Engineer: The site features a tryptophan on a target helix, near a phenylalanine on a strand. The target is an HTH asnC-type domain-containing protein, and the design is a 73-residue minibinder.

Target: MKRLLDPQDERILAALTANAKISHAELGLKVHLSRNAVRQRIDRLERDGAIQGYTIVAGEGRNPSPPITAIIFVYRHDRMRGDDVVNGIKSIPEVTMCEVMSGEFDLMVRIEAVHAERVHLVWKMIAAMPGVENTVTTFVLSQLV

Starting binder: HMSREELLKRIQEAMEKEPELFGPLLREYIKMEHPEFSEEDLEEAVKNISAVVEFARENGDPEFLRPIFLALQ

Computed backbone of the complex, before any changes:
Amino acid sequence: MKRLLDPQDERILAALTANAKISHAELGLKVHLSRNAVRQRIDRLERDGAIQGYTIVAGEGRNPSPPITAIIFVYRHDRMRGDDVVNGIKSIPEVTMCEVMSGEFDLMVRIEAVHAERVHLVWKMIAAMPGVENTVTTFVLSQLV
Amino acid sequence: HMSREELLKRIQEAMEKEPELFGPLLREYIKMEHPEFSEEDLEEAVKNISAVVEFARENGDPEFLRPIFLALQ
């Protein structure tokens, strides 16, 4: 059973999300805890997996790498009861577009992922959703507009 | 020299058995299908697709190679 976040944990997470470089002393002032109490809570949040890591918002380099982009065409087993599939697709952060298609396919799903692992996992996740009968996937080789 | 079908068969074999040949063969295939692509477009497409193939092969999901191969056609 995982430990629930209390309101102070939530405030700490929000403050770190806004500025991961905030000092424990300054964070303590914001959340009304001592510096040591903040440190202890952060250490626990890291141990428990509520904080899985830290990253930066990188600026543009000279040649930023575009994401890996794929299009997944989806056939649903029952189009009239497809809300669960669509809701599942909407929950995937790499999905940038999901459209209802006329013709042979039912849905067109565009995914963009920086890491190949996410392409693999998202593709498998969609293909395995209850209600998905078939998928056809193609890679985007170049974006002209 | 190679027809489209021959090149795809070589790509499928390399994807499964000869990973060092996959990138060069894929590059040739994309160049055949899209002769208008710049070197940058070719390099990026090959890099991205190769990363997906490599992940499937190296991380224990080799049965996903077939769906990836179909996605190239």

Analyst: All structures and binding outcomes here are computed predictions, not experimental measurements. The binder mainly uses helices 3 and 4 to cover target W123, F139 and their neighbours. Each round mutates the reference, meaning the best design so far.

Engineer: What does F37→N + V52→E + F64→R do?

Analyst: It is predicted to bind much more weakly, in a different pose. Binder position 37 leaves target L141 and S142 to hydrogen-bond with Q8. Position 52 trades a hydrophobic patch, target I68, A116, V119 and F139, for a graze of L29. Position 64 loses target H120, W123 and K124. Polar replacements probably suit these largely nonpolar contacts poorly, though no single mutation can be blamed.

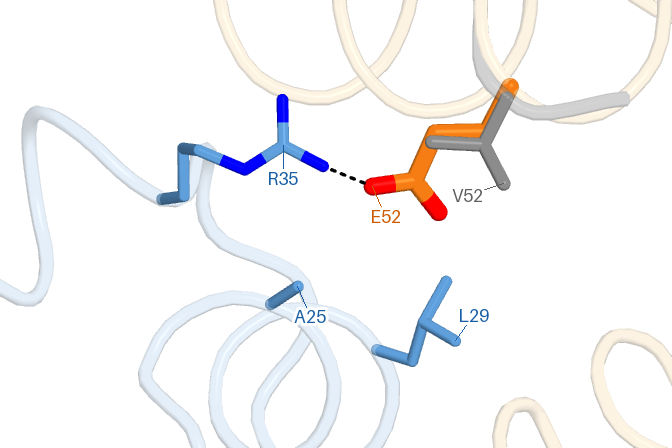
V52→E near target A25, L29 and R35, with the old binder laid onto the new pose, the old side chain gray, the new orange and target residues blue. The close-ups each come from a single predicted structure, whose polar contacts are dashed; the text counts only contacts that most of the models share.

Engineer: And E36→D + A56→P + P67→F?

Analyst: Predicted binding diminishes sharply, and no reliable pose emerges. In the reference, binder loop residue E36 has no steady partner, A56 grazes target H120, and P67 rests on target W123. Proline at 56 may disrupt helix 3, but its effect is not isolated.

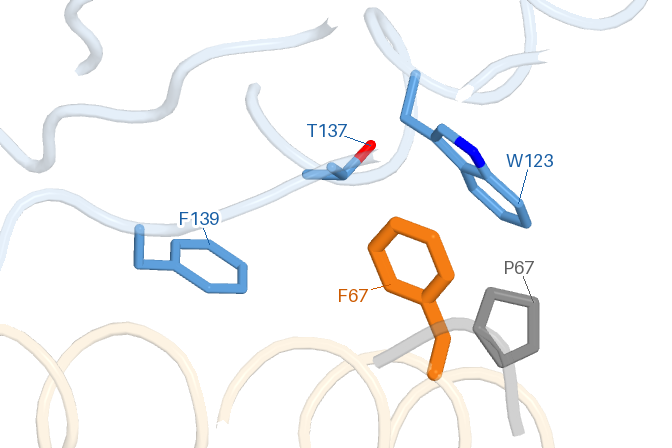
P67→F beside target W123, T137 and F139.

Engineer: What about F55→T, in helix 3?

Analyst: That is predicted to bind more weakly. Threonine keeps the phenylalanine's contacts with target E117 and H120, but binder I68 loses target F139. In this background, the smaller side chain may support the surrounding packing less well.

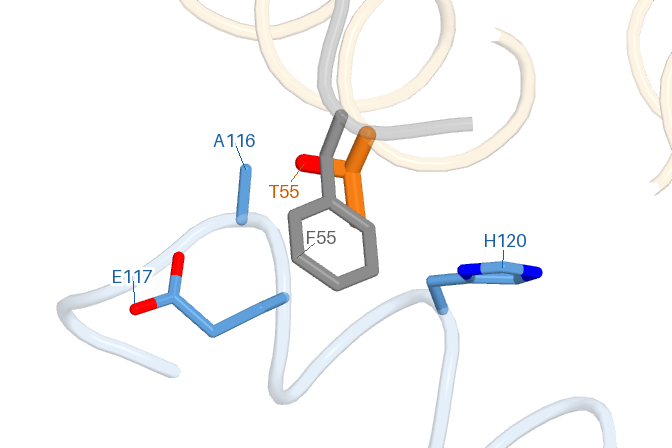
F55→T beside target A116, E117 and H120.

Engineer: How does E44→Q + A45→R + A71→W fare?

Analyst: It is predicted to diminish binding greatly, leaving the binder's placement uncertain. Originally, binder E44 meets target P66, A45 meets L141, and A71 sits against W123, T137 and F139. Bulky replacements for two interface alanines may not fit.

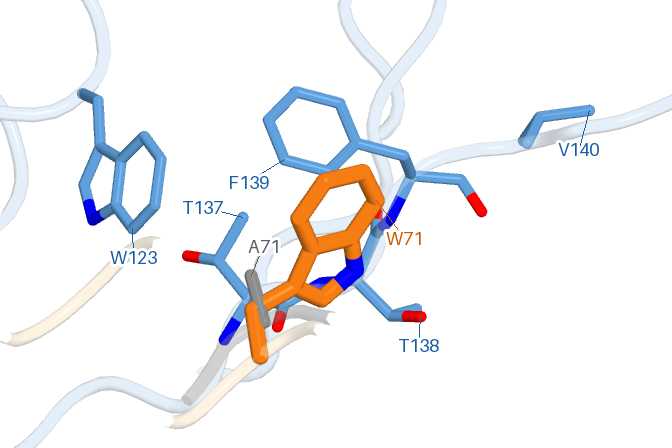
A71→W laid onto the earlier pose, near target W123, T137 and F139.

Engineer: And H34→S + V52→D + F64→L?

Analyst: Much weaker binding is predicted, with no dependable pose. Binder H34 only brushes target L141 in the reference, whereas V52 covers the hydrophobic patch and F64 lies against target H120, W123 and K124. Burying aspartate's charge and losing an aromatic ring could both be costly.

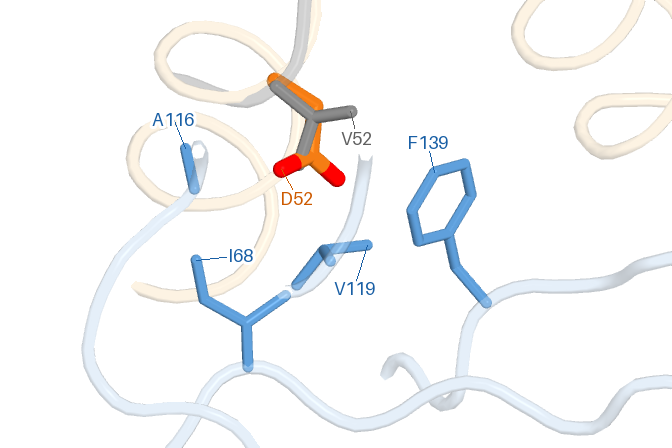
V52→D laid onto the earlier pose, among target I68, A116, V119 and F139.

Engineer: What happens with A45→E alone?

Analyst: The design is predicted to bind far more weakly and cannot be placed with confidence. This helix 3 alanine sits against target L141, where a long, charged side chain probably fits badly. That would also agree with the earlier arginine variant.

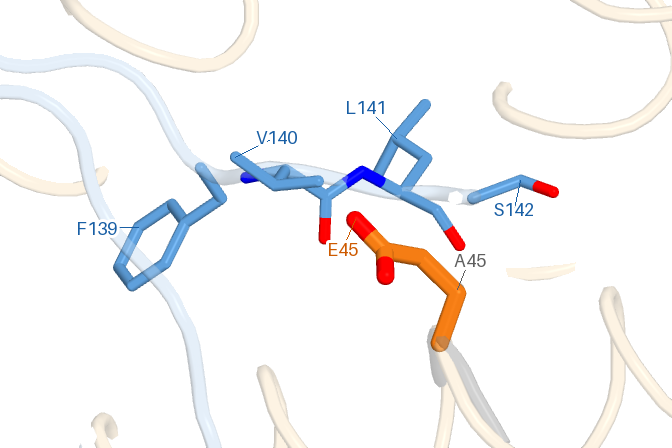
A45→E laid onto the earlier pose, near target F139, L141 and S142.

Engineer: How about F37→E + D61→S + F64→L?

Analyst: Together they are predicted to diminish binding substantially. Binder position 37 swaps packing against target L141 and S142 for a hydrogen bond to S142. Loop position 61 loses its hydrogen bond to target H120 and salt bridge to K124. L64 keeps only target K124, giving up H120 and W123. New contacts from binder H34 and D41 to the target's L141–S142 loop apparently cannot compensate.

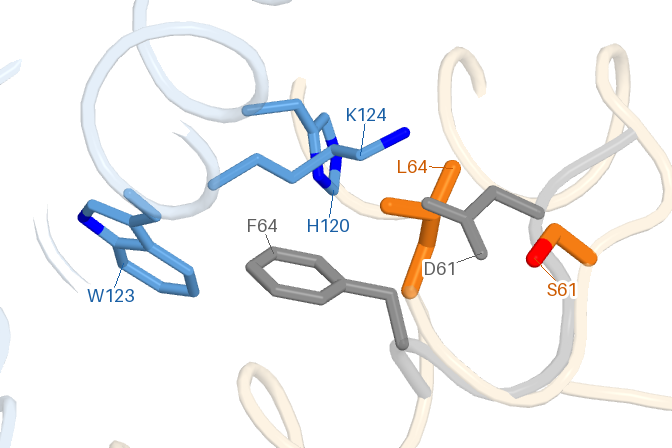
F64→L and D61→S beside target H120, W123 and K124.

Engineer: And I30→G + F55→I + F64→M?

Analyst: This variant is expected to bind much more weakly. Binder position 30 loses target L141, I55 adds target A116, and M64 keeps target H120 and W123 but drops K124. Nearby contacts shift both ways, with binder V52 losing target I68 and binder E63 gaining W123. Glycine may also loosen helix 2.

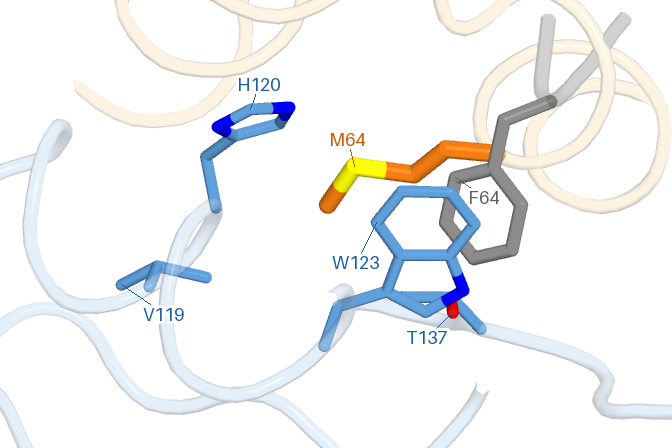
F64→M near target V119, H120 and W123, with the old binder laid onto the new pose.

Engineer: What does P67→L do in helix 4?

Analyst: It is predicted to diminish binding. Leucine retains target W123 and adds T137, and binder F64 gains target V119. However, binder D61 and F64 lose target K124, and binder I68 loses W123. The local gain seems to cost more elsewhere.

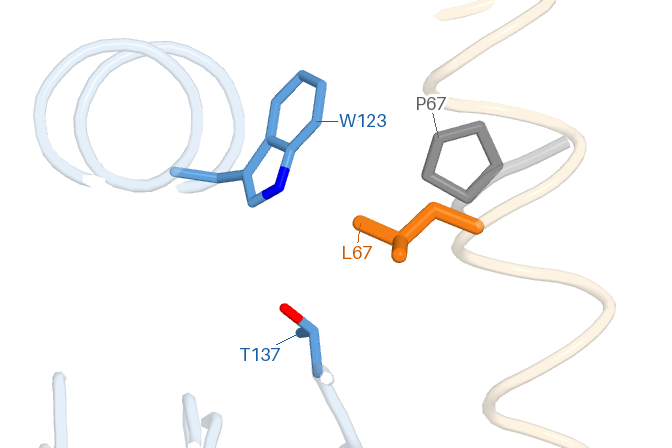
P67→L beside target W123 and T137.

Engineer: And K9→A, in helix 1?

Analyst: That is predicted to boost binding, and it becomes the reference. Neither side chain steadily touches the target. A hydrogen bond appears between binder D41 and target S142, but the contacts do not explain how this mutation helps.

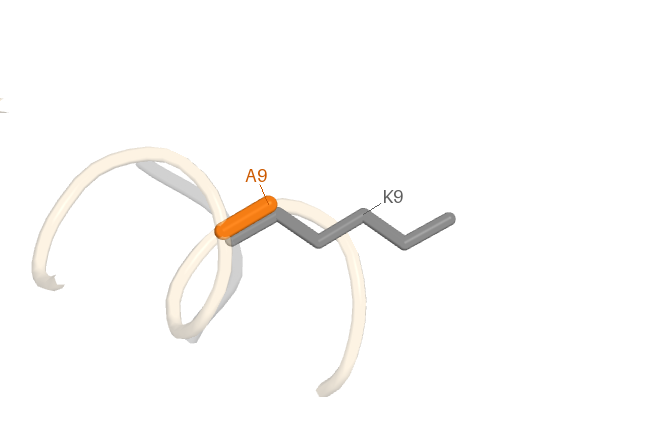
K9→A, with no target residue close enough to draw.

Engineer: What comes of D41→Q + F55→T + P67→T?

Analyst: The design is predicted to bind more tightly, so all three carry forward. Binder Q41 keeps the hydrogen bond to target S142 and adds packing there. T55 reaches target A116 besides E117 and H120, while T67 meets target W123 and T137, where the reference's proline only grazes W123. Binder N59 gains a hydrogen bond to target H120 and E63 meets W123, although some other helix 4 contacts disappear. Since F55→T alone was unfavorable, its effect seems to depend on context or be outweighed.

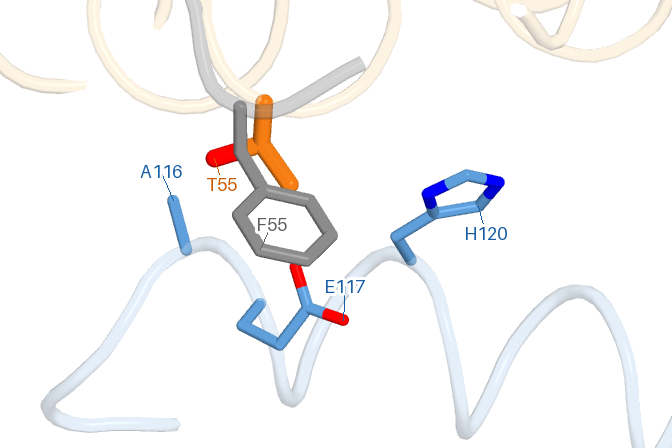
F55→T with target A116, E117 and H120.

Engineer: How does V52→A + E63→K + A71→R compare?

Analyst: Predicted binding is greatly diminished, with no trustworthy pose. In the reference, binder V52 covers target I68, V119 and F139, E63 meets W123, and A71 meets F139. Alanine may underfill the patch, arginine may crowd F139, and lysine reverses a charge.

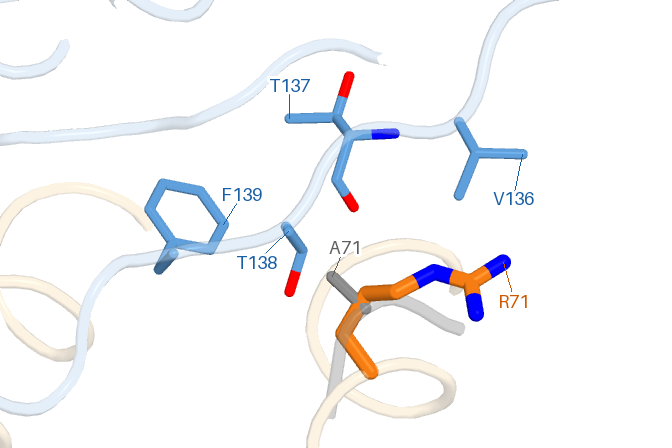
A71→R beside target T137, T138 and F139.

Engineer: And N48→Y + A51→I + E63→L?

Analyst: That is predicted to bind far more weakly, and its placement is unresolved. Beforehand, binder N48 rests on target I68, A51 skims A116, and E63 touches W123. Extra bulk on helix 3 could obstruct the fit, but the cause remains uncertain.

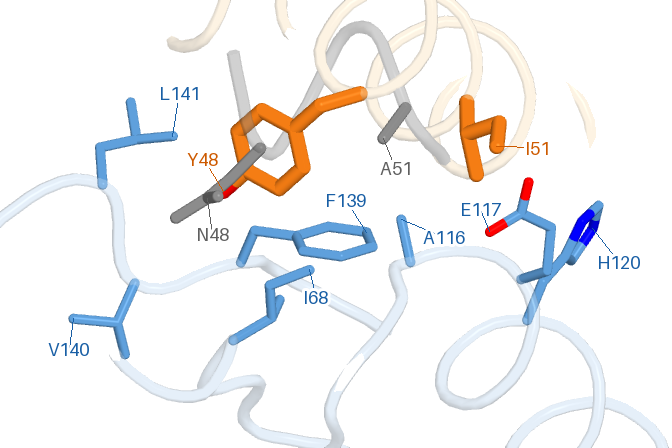
N48→Y and A51→I near target I68, A116 and F139.

Engineer: What about A56→M?

Analyst: Weaker binding is predicted. Methionine presses against target H120, which alanine only grazes, while binder N59 loses both its packing and its hydrogen bond there. It seems to displace a more useful polar partner.

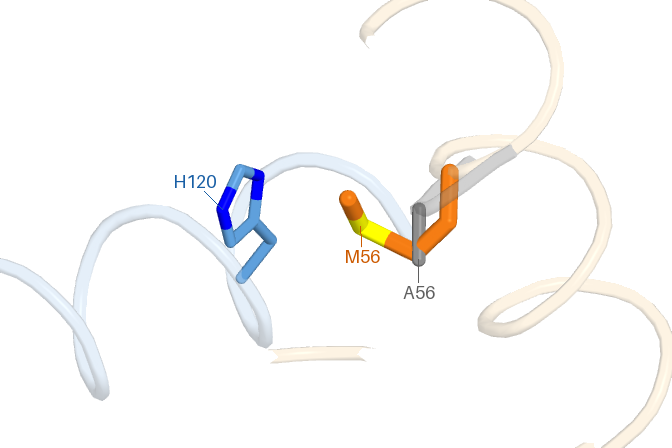
A56→M beside target H120.

Engineer: And V52→L?

Analyst: It is predicted to boost binding and joins the reference. Leucine keeps target I68, V119 and F139 and adds A116. Binder I49 takes over target L141 from I30, and binder F64 shifts from target V119 to F139. A slightly larger hydrophobic side chain probably fills the patch better.

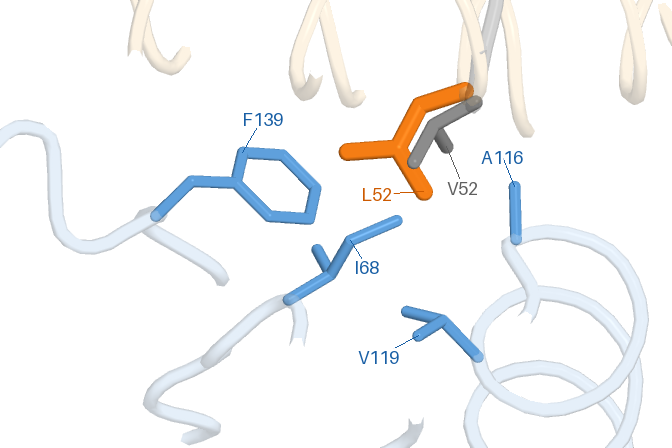
V52→L among target I68, A116, V119 and F139.

Engineer: What does E44→R do?

Analyst: Predicted binding is essentially unchanged, so the reference keeps glutamate. Both side chains lie against target P66, suggesting that the sign of the charge matters little at this helix 3 position.

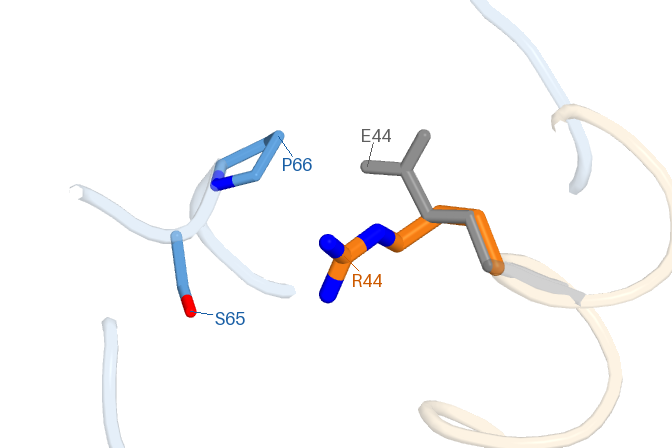
E44→R beside target S65 and P66.

Engineer: Which design is best overall?

Analyst: The one carrying K9→A + D41→Q + V52→L + F55→T + P67→T. It is predicted to bind much more tightly than the start, with a confidently modelled interface.

Final binder: HMSREELLARIQEAMEKEPELFGPLLREYIKMEHPEFSEEQLEEAVKNISALVETARENGDPEFLRTIFLALQ

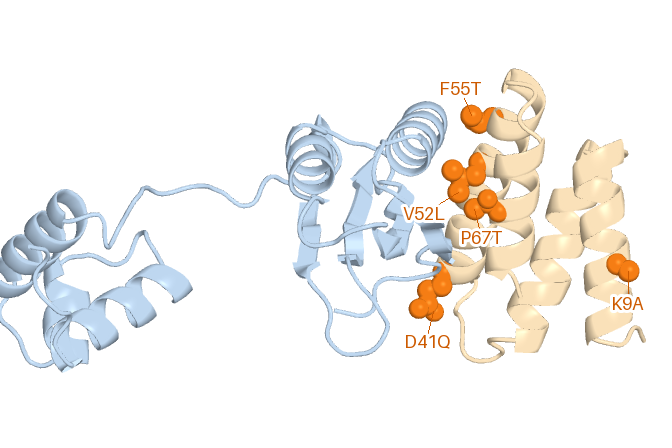
The final complex, with the target pale blue, the binder pale orange and side chains that differ from the start as orange spheres.

Engineer: So what does this target want from a binder?

Analyst: The predictions favor a hydrophobic core: binder L52 on target I68, A116, V119 and F139, aromatic F64 against target H120, W123 and F139, and binder F37, small A45 and I49 around target L141.

Around that core they favor polar partners: binder Q41 for target S142, N59 for E117 and H120, and D61 for H120 and K124. Threonines at binder 55 and 67 are supported only in combination with Q41.

They disfavor glutamate at binder 45, methionine at 56 and leucine at 67. Charge or a smaller side chain at 52, bulk at 71 and replacement of F64 also look risky, though that evidence comes only from combined mutations.